# Sequence variants of a minibinder designed against Avd

The binder covers a helical surface of Avd, a bacterial diversity-generating retroelement protein. Exposed aromatic and aliphatic side chains occupy the middle of this surface, with a group of acidic residues toward one end and several lysines toward the other. The binder, a minibinder of 81 residues, faces the target with its first and third helices.

Target sequence: MVELSRMEVRADDVIQYGYIAVKQFPKSEKFVLATRITDTMWELAALISSAIDAQYNSDKIKLMKEADRELRKLRIMVRNSMKLGFLPFKKYEHWSKLNDELGRMIGAWMRQISNRKG

Starting binder sequence: DDDDDEEMRKELKKWGEPLAAFIKRLLKRMKRQGASPKQIAKLKKMLKKVEDLIEEGSDDEDEYFEAIQEVFDFIKELRAQ

Predicted complex (target, then binder):
């Protein structure tokens, strides 16, 4: 049985919805903003997976800080997609909710790891 | 027009490549955790489909979206057991 962490599942949800969202972008924006968004989402997932697999807590925390930075970039691009009219408010709202939930998980994980092995 | 299709094909290839990399990483984890041969075979089939899309290239974004959706549906099945 393959066990996937709750955080990895949430990151998968972000990516899956992200592709649903960018599908609706104007064709011209798929070369620029949509590709930047998808690159950011995949980097975020890769950083989370690497942090989970890392041996030392200091490495886990470092990678999670990088993941948090990528998530901030994603939030900015998602908000800009809505402001530019590429993304309807309802989809922006749902995608933002998924991103916020992931952000809270990253923060909680970093605190949990720090408390465990200071 | 033909240049636009070529540009679309190049950009959509960028969606396929990270999906293929993700599937390969998931396969490694599944093998390490002792996933069933049936589960491994199913994911390998999805990987082959994505690799074929990348090699031939496609200007049809729905082919890439369907491949992405199939992988995430598979992950949901893994979680549900």
């Amino acid at each position: 049985m393959v066990e996937l962490s709750r955080m990895e599942v949430r990151a998968d949800d972000v990516i899956q919805y992200g592709y649903i969202a960018v599908k609706q972008f104007p064709k011209s924006e798929k070369f620029v903003l949509a590709t930047r968004i998808t690159d950011t989402m995949w980097e975020l997932a890769a950083l989370i997976s690497s942090a989970i697999d890392a041996q030392y807590n200091s490495d886990k925390i470092k990678l999670m800080k990088e993941a948090d930075r990528e998530l901030r970039k994603l939030r900015i691009m998602v908000r800009n997609s809505m402001k530019l009219g590429f993304l309807p408010f309802k989809k922006y709202e749902h995608w933002s909710k998924l991103n916020d939930e992931l952000g809270r998980m990253i923060g909680a994980w970093m605190r949990q790891i720090s408390n465990r092995k200071g | 027009d033909d240049d636009d299709d070529e540009e679309m094909r190049k950009e959509l290839k960028k969606w396929g490549e990270p999906l293929a990399a993700f599937i390969k990483r998931l396969l490694k984890r599944m093998k390490r955790q002792g996933a069933s041969p049936k589960q491994i075979a199913k994911l390998k089939k999805m990987l082959k489909k994505v690799e074929d899309l990348i090699e031939e290239g496609s200007d049809d974004e729905d082919e890439y979206f369907e491949a992405i959706q199939e992988v995430f549906d598979f992950i949901k099945e893994l979680r549900a057991q």

All structures and binding effects described here come from computation and would have to be confirmed by experiment. Each variant is made from, and compared with, the best design so far, called the parent. Mutations always refer to the binder.

1. Phe22Ile replaces a ring in the first helix that rests against target Trp42. Predicted affinity decreases. The variant cannot be placed on the target with confidence, so its contacts are unknown, but a branched aliphatic side chain may fit against the tryptophan less well than a flat ring does.

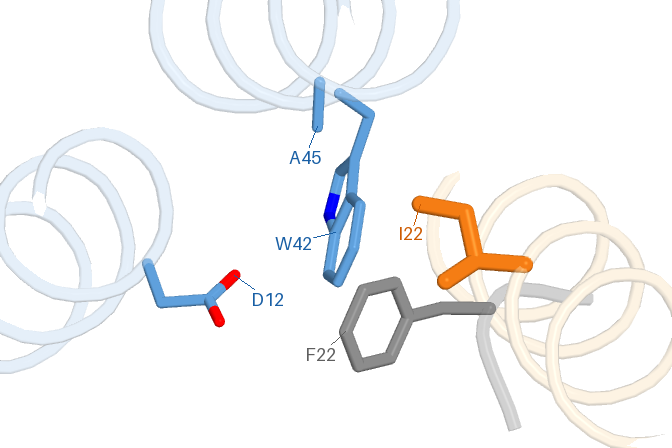
Phe22Ile is shown with target Asp12, Trp42 and Ala45, with the old side chain gray, the new one orange and target residues blue, as in all the close-ups. These views use one predicted model apiece and draw its polar contacts as dashes; some don't hold up in repeat predictions, and the text doesn't count them.

2. Phe72Tyr adds a hydroxyl to a third-helix ring that lies among target Asp12, Ile15, Gln16 and Trp42. The mutation is predicted to destabilize the complex severely, and no reliable binding arrangement emerges. This enclosed site may offer neither room nor a suitable hydrogen-bonding partner for the added group.

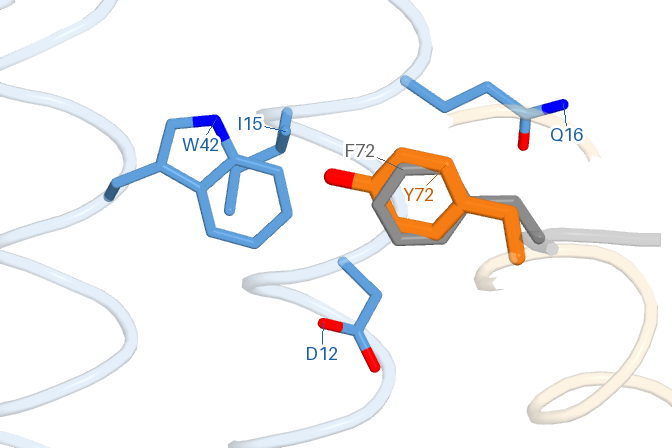
Phe72Tyr is shown with target Asp12, Ile15, Gln16 and Trp42.

3. Asp62Glu lengthens an acidic side chain in the third helix that forms a salt bridge with target Lys23. Predicted affinity is essentially unchanged, and the parent is kept. Glutamate makes the same bridge, probably because the flexible lysine can accommodate either length. Elsewhere, binder Leu78 meets target Val2, while binder Gln69 loses its hydrogen bond to target Gln16.

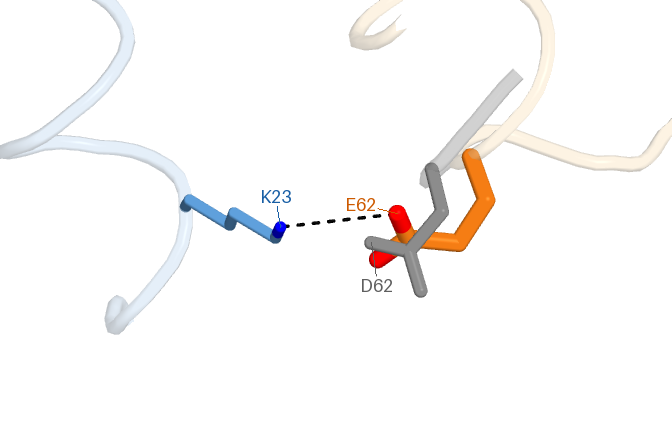
Asp62Glu is shown with target Lys23.

4. Glu7Lys reverses the charge of a first-helix residue that has no persistent contact with the target. The variant is neither a better nor a poorer predicted binder and is not retained. The lysine also stays clear of the target, which presumably explains the tolerance, although binder Trp15 gains a hydrogen bond to target Thr35.

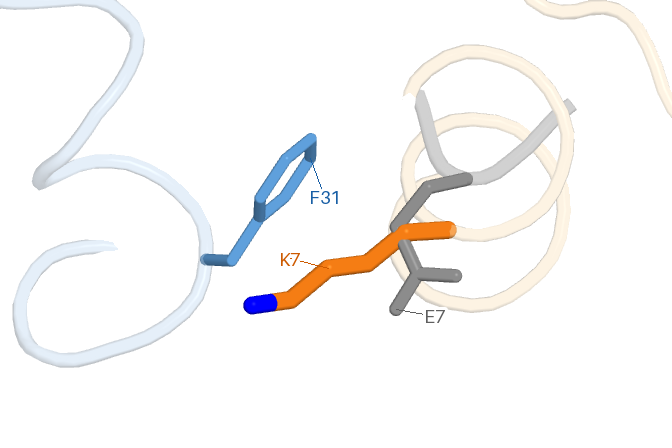
Glu7Lys is shown with target Phe31.

5. Glu11Ala truncates a first-helix side chain that lies against target Phe31 and hydrogen-bonds to target Thr35. The predicted stability of the complex stays about the same, so the parent stands. Alanine still touches Phe31, and binder Trp15 moves from target Tyr19 to target Lys30 and Thr35, hydrogen-bonding to the latter. The glutamate's bond thus seems dispensable, perhaps because the tryptophan compensates.

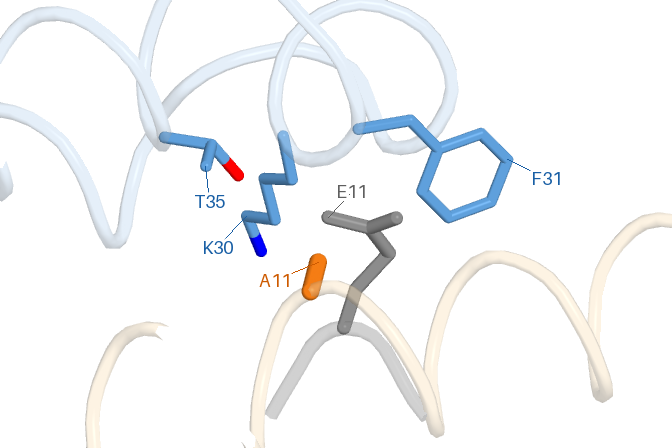
Glu11Ala is shown with target Lys30, Phe31 and Thr35.

6. Phe65His alters a third-helix ring that contacts target Tyr19 and Lys23. This mutation is predicted to stabilize the complex, and the variant becomes the parent. Histidine keeps both contacts. Binder Trp15 replaces Glu11 as the hydrogen-bonding partner of target Thr35, and binder Gln69 loses its bond to target Gln16. These changes do not clearly explain the gain, though a smaller, more polar ring may suit a site bordered by lysine.

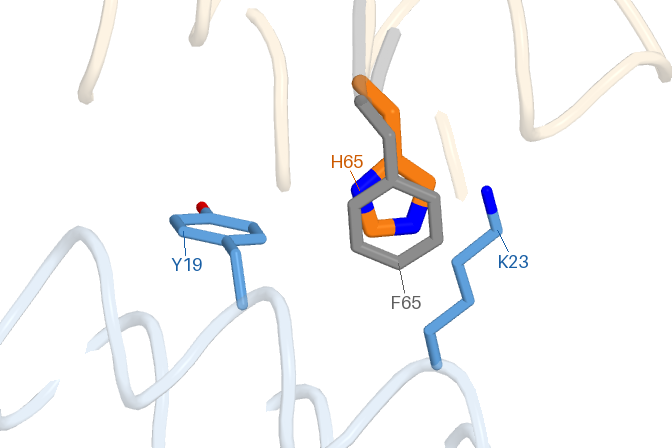
Phe65His is shown with target Tyr19 and Lys23.

7. Arg25Tyr exchanges a first-helix arginine, which in the parent leans on target Ala46, for an aromatic residue. Predicted affinity decreases sharply. The placement of the binder becomes uncertain, leaving no contacts to interpret. A rigid ring may be harder to accommodate here than a flexible chain, or the positive charge may matter.

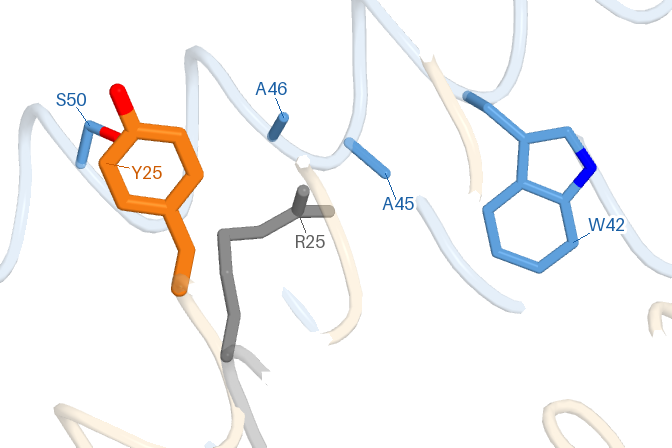
Arg25Tyr is shown with target Trp42, Ala45, Ala46 and Ser50.

8. Glu61Asp shortens a third-helix side chain that both lies along target Lys30 and forms a salt bridge with it. The result is a poorer predicted binder. Aspartate keeps the bridge but loses the packing. Holding the same charge pair with a shorter side chain may impose a less favorable geometry.

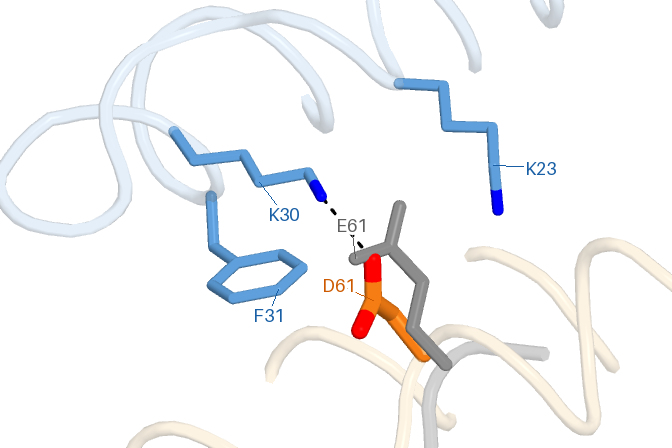
Glu61Asp is shown with target Lys23, Lys30 and Phe31.

9. Glu11Phe and Trp15Leu are introduced together in the first helix, where Glu11 touches target Phe31 and Trp15 contacts target Tyr19 and hydrogen-bonds to target Thr35. Predicted affinity increases, and both mutations are carried forward. The binder shifts, placing Phe11 against target Val22, Lys30 and Ala34. Leu15 contacts target Tyr19 and Thr38, and its backbone hydrogen-bonds to Tyr19. Binder Gln69 now bonds to the side chain and backbone of target Gln16, while binder Arg25 and Arg29 release target Ala46 and Asp53, respectively. The smaller residue at 15 may let the new ring settle on a nonpolar patch, but the two effects cannot be separated.

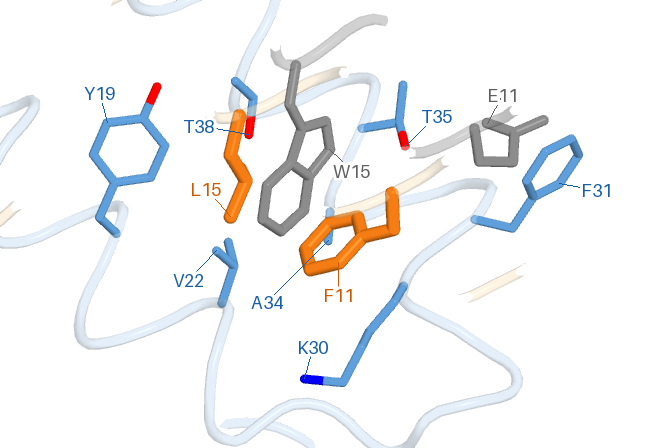
Glu11Phe and Trp15Leu are shown with target Tyr19, Val22, Lys30, Phe31, Ala34, Thr35 and Thr38.

10. Met8Trp and Leu15Ile modify a first-helix methionine lying against target Lys27 and Lys30, and the leucine that meets target Tyr19 and Thr38. The pair is predicted to destabilize the complex. Trp8 keeps both lysine contacts and adds target Phe31, whereas Ile15 still touches Tyr19 but loses Thr38 and the backbone hydrogen bond. Binder Leu19 also parts from target Trp42. Either the bulk at 8 or the branching near the backbone at 15 could disturb the fit.

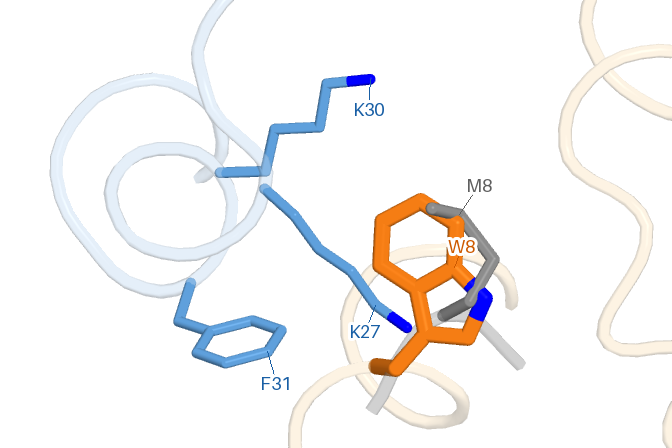
Met8Trp is shown with target Lys27, Lys30 and Phe31.

11. Leu15Phe and Ile68Val change residues in the first and third helices that both contact target Tyr19, with Leu15 also reaching target Thr38. This variant is a much poorer predicted binder. Both new side chains still touch Tyr19, but the backbone hydrogen bond from position 15 disappears, as does the bridge from binder Asp62 to target Lys23. Several contacts given up in variant 9 return, suggesting that a large ring at 15 pushes the binder toward its earlier position, although the smaller valine may share responsibility.

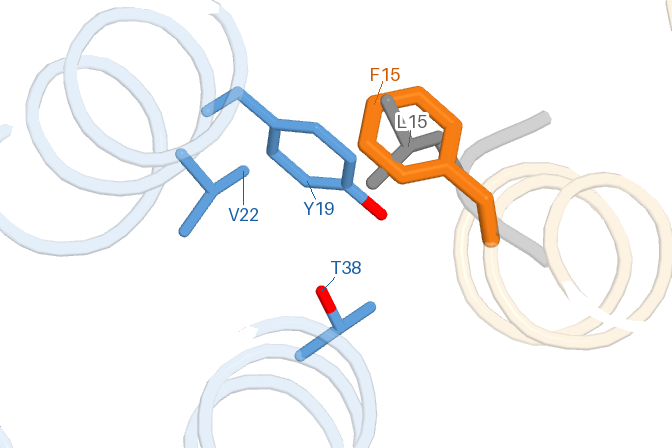
Leu15Phe is shown with target Tyr19, Val22 and Thr38.

12. Lys76Ser removes a third-helix lysine that forms a salt bridge with target Asp13 and a hydrogen bond with target Gln16. A large decrease in predicted affinity follows. Serine makes no lasting contact, and binder Gln69 also loses its bonds to Gln16. The lysine's reach and charge appear to support a wider polar network.

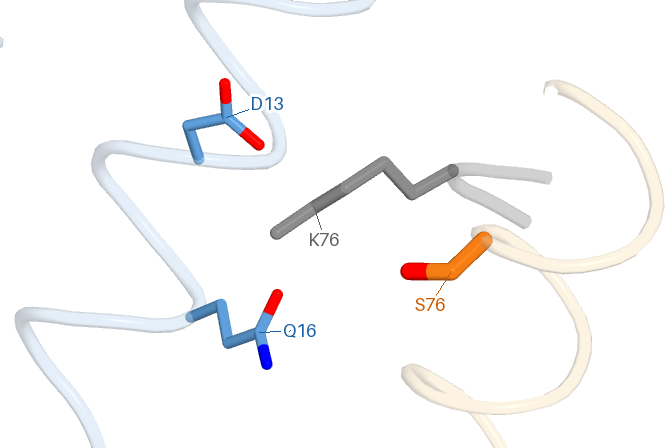
Lys76Ser is shown with target Asp13 and Gln16.

13. Glu61Asp and Asp62Glu swap neighboring acids in the third helix. In the parent, Glu61 touches target Lys23 and pairs with target Lys30, while Asp62 pairs with Lys23. The swap is predicted to destabilize the complex greatly, and the binder has no dependable placement. Since net charge is conserved, geometry is the likelier cause. Variants 3 and 8 cast more suspicion on Asp61, but they were made from earlier parents.

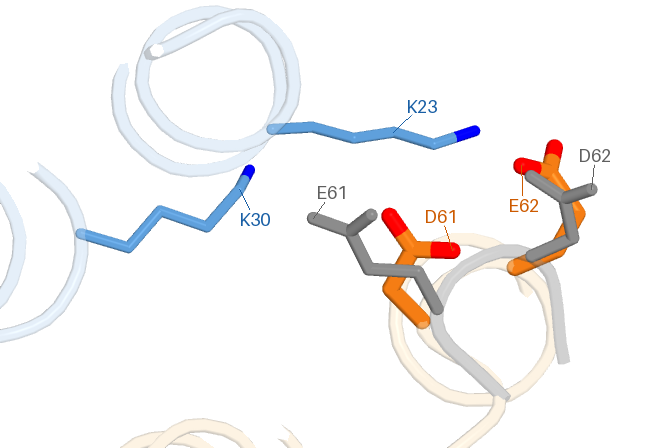
Glu61Asp and Asp62Glu are shown with target Lys23 and Lys30, with the variant superimposed on the parent's pose.

14. Phe22His substitutes a polar ring for the phenylalanine that rests against target Trp42. The variant is a better predicted binder and becomes the parent. Histidine preserves the tryptophan contact and adds a hydrogen bond to target Asp12, while binder Lys14 gains a salt bridge to target Asp39. Unlike the isoleucine of variant 1, histidine offers both a flat face and a hydrogen-bond donor, which plausibly suits a site where aromatic and acidic residues adjoin.

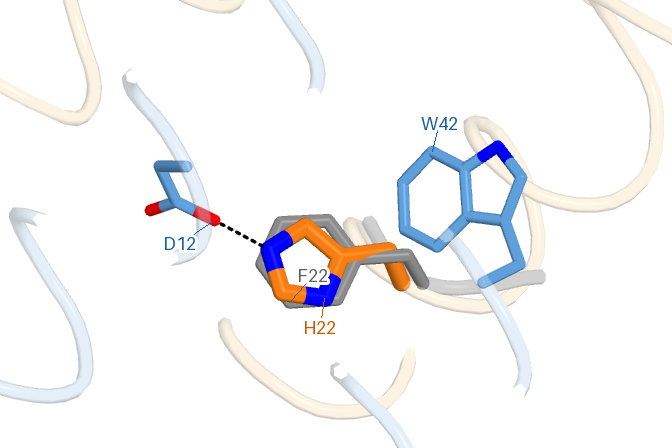
Phe22His is shown with target Asp12 and Trp42.

15. Met8Lys and Lys14Arg both fall in the first helix. Met8 contacts target Lys27, and Lys14 lies along target Thr35 and Asp39, forming a salt bridge with the latter. Predicted affinity decreases steeply. Lys8 only grazes target Phe31, and Arg14 keeps the bridge without the packing. Binder Asp4 and Glu61 lose their contacts with target Lys27 and Lys23, respectively. Repulsion between Lys8 and the target's lysines is a plausible cause, though this variant cannot distinguish it from an effect of the arginine.

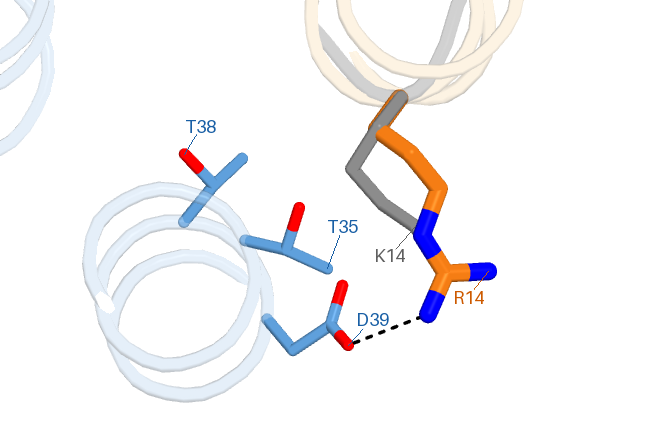
Lys14Arg is shown with target Thr35, Thr38 and Asp39.

16. Leu26Tyr enlarges a first-helix residue that makes no sustained contact with the target. There is no appreciable change in predicted affinity, and the parent is kept. The tyrosine likewise finds no partner on the target, which probably accounts for the indifference, although binder Phe72 loses its contact with target Tyr19.

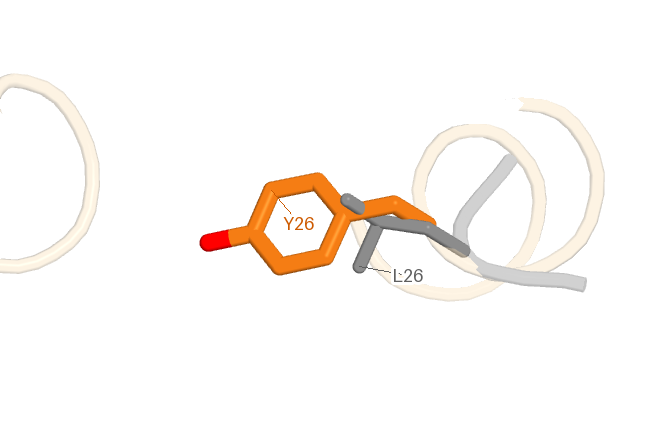
Leu26Tyr is shown, with no target residue near enough to be drawn.

17. Met8Lys and Leu26Tyr combine a change at the methionine beside target Lys27 with one at the leucine that lacks a target partner. Together they are predicted to destabilize the complex strongly. Tyr26 now reaches target Val2 and Leu4, but Lys8 again makes only glancing contact with target Phe31, and binder Phe11 loses target Val22. Because Leu26Tyr alone is neutral in this parent, Met8Lys is the likely cause, consistent with a penalty for positive charge near the target's lysines.

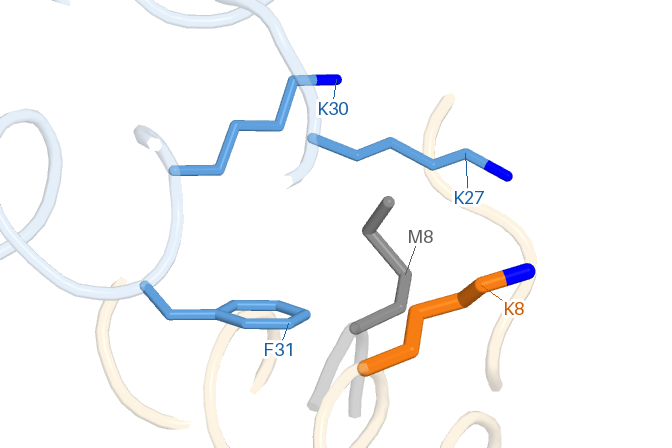
Met8Lys is shown with target Lys27, Lys30 and Phe31.

18. Glu61Thr removes the acidic side chain that touches target Lys23 and forms a salt bridge with target Lys30. The variant and its parent are comparable predicted binders, and the mutation is not adopted. Threonine holds no regular contact, but neighboring binder Asp60 takes over the bridge to Lys30. That substitution may explain why removing the acid is tolerated whereas shortening it, which left Asp61 paired with the lysine in variant 8, is not.

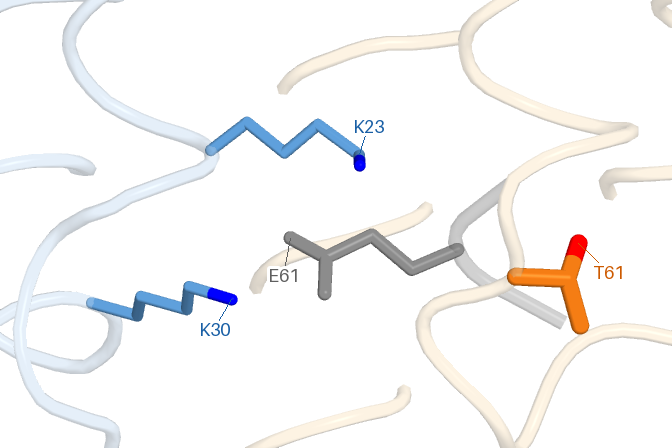
Glu61Thr is shown with target Lys23 and Lys30.

The best design overall is variant 14, which carries Glu11Phe, Trp15Leu, Phe22His and Phe65His. It is a far better predicted binder than the starting design, and its interface is modelled with confidence.

Final binder sequence: DDDDDEEMRKFLKKLGEPLAAHIKRLLKRMKRQGASPKQIAKLKKMLKKVEDLIEEGSDDEDEYHEAIQEVFDFIKELRAQ

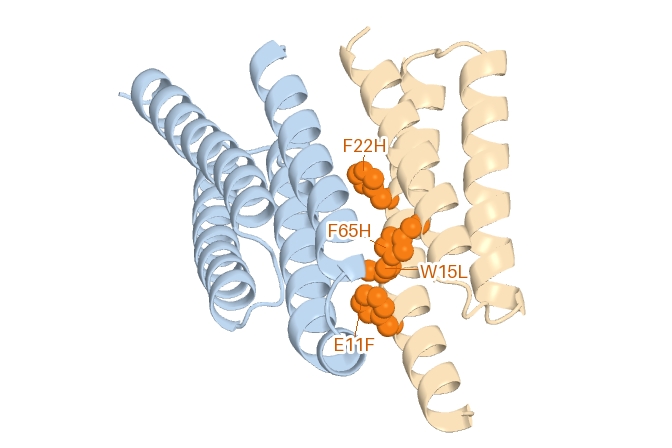
The final complex is shown with the target in pale blue, the binder in pale orange and the side chains that differ from the start as orange spheres.

At the center of this surface, the predictions favor closely fitted side chains around target Trp42 and Tyr19. Binder Pro18, Leu19, His22 and Phe72 cover the tryptophan, while Leu15, Ile68 and Phe72 meet the tyrosine. Position 22 does best with a ring that can also hydrogen-bond to target Asp12, and position 72 with phenylalanine rather than tyrosine. Phenylalanine at 11, against target Val22, Lys30 and Ala34, is favored together with leucine at 15. Isoleucine and phenylalanine at 15 fare worse, though each was tested only alongside another mutation.

Around this center, the predictions favor complementary charges with adequate reach. Binder Lys76 engages target Asp13 and joins Gln69 and Asp73 in bonding to target Gln16, while binder Lys14, Arg29 and Arg79 pair with other target acids. The lysine-rich end is matched by histidine at binder position 65, an acid at 62, methionine at 8 and an acid that reaches target Lys30, whether from 61 or 60. Positions 7 and 26 tolerate the single changes tried. The predictions argue against lysine at 8, isoleucine at 22, tyrosine at 25 or 72, aspartate at 61 and serine at 76.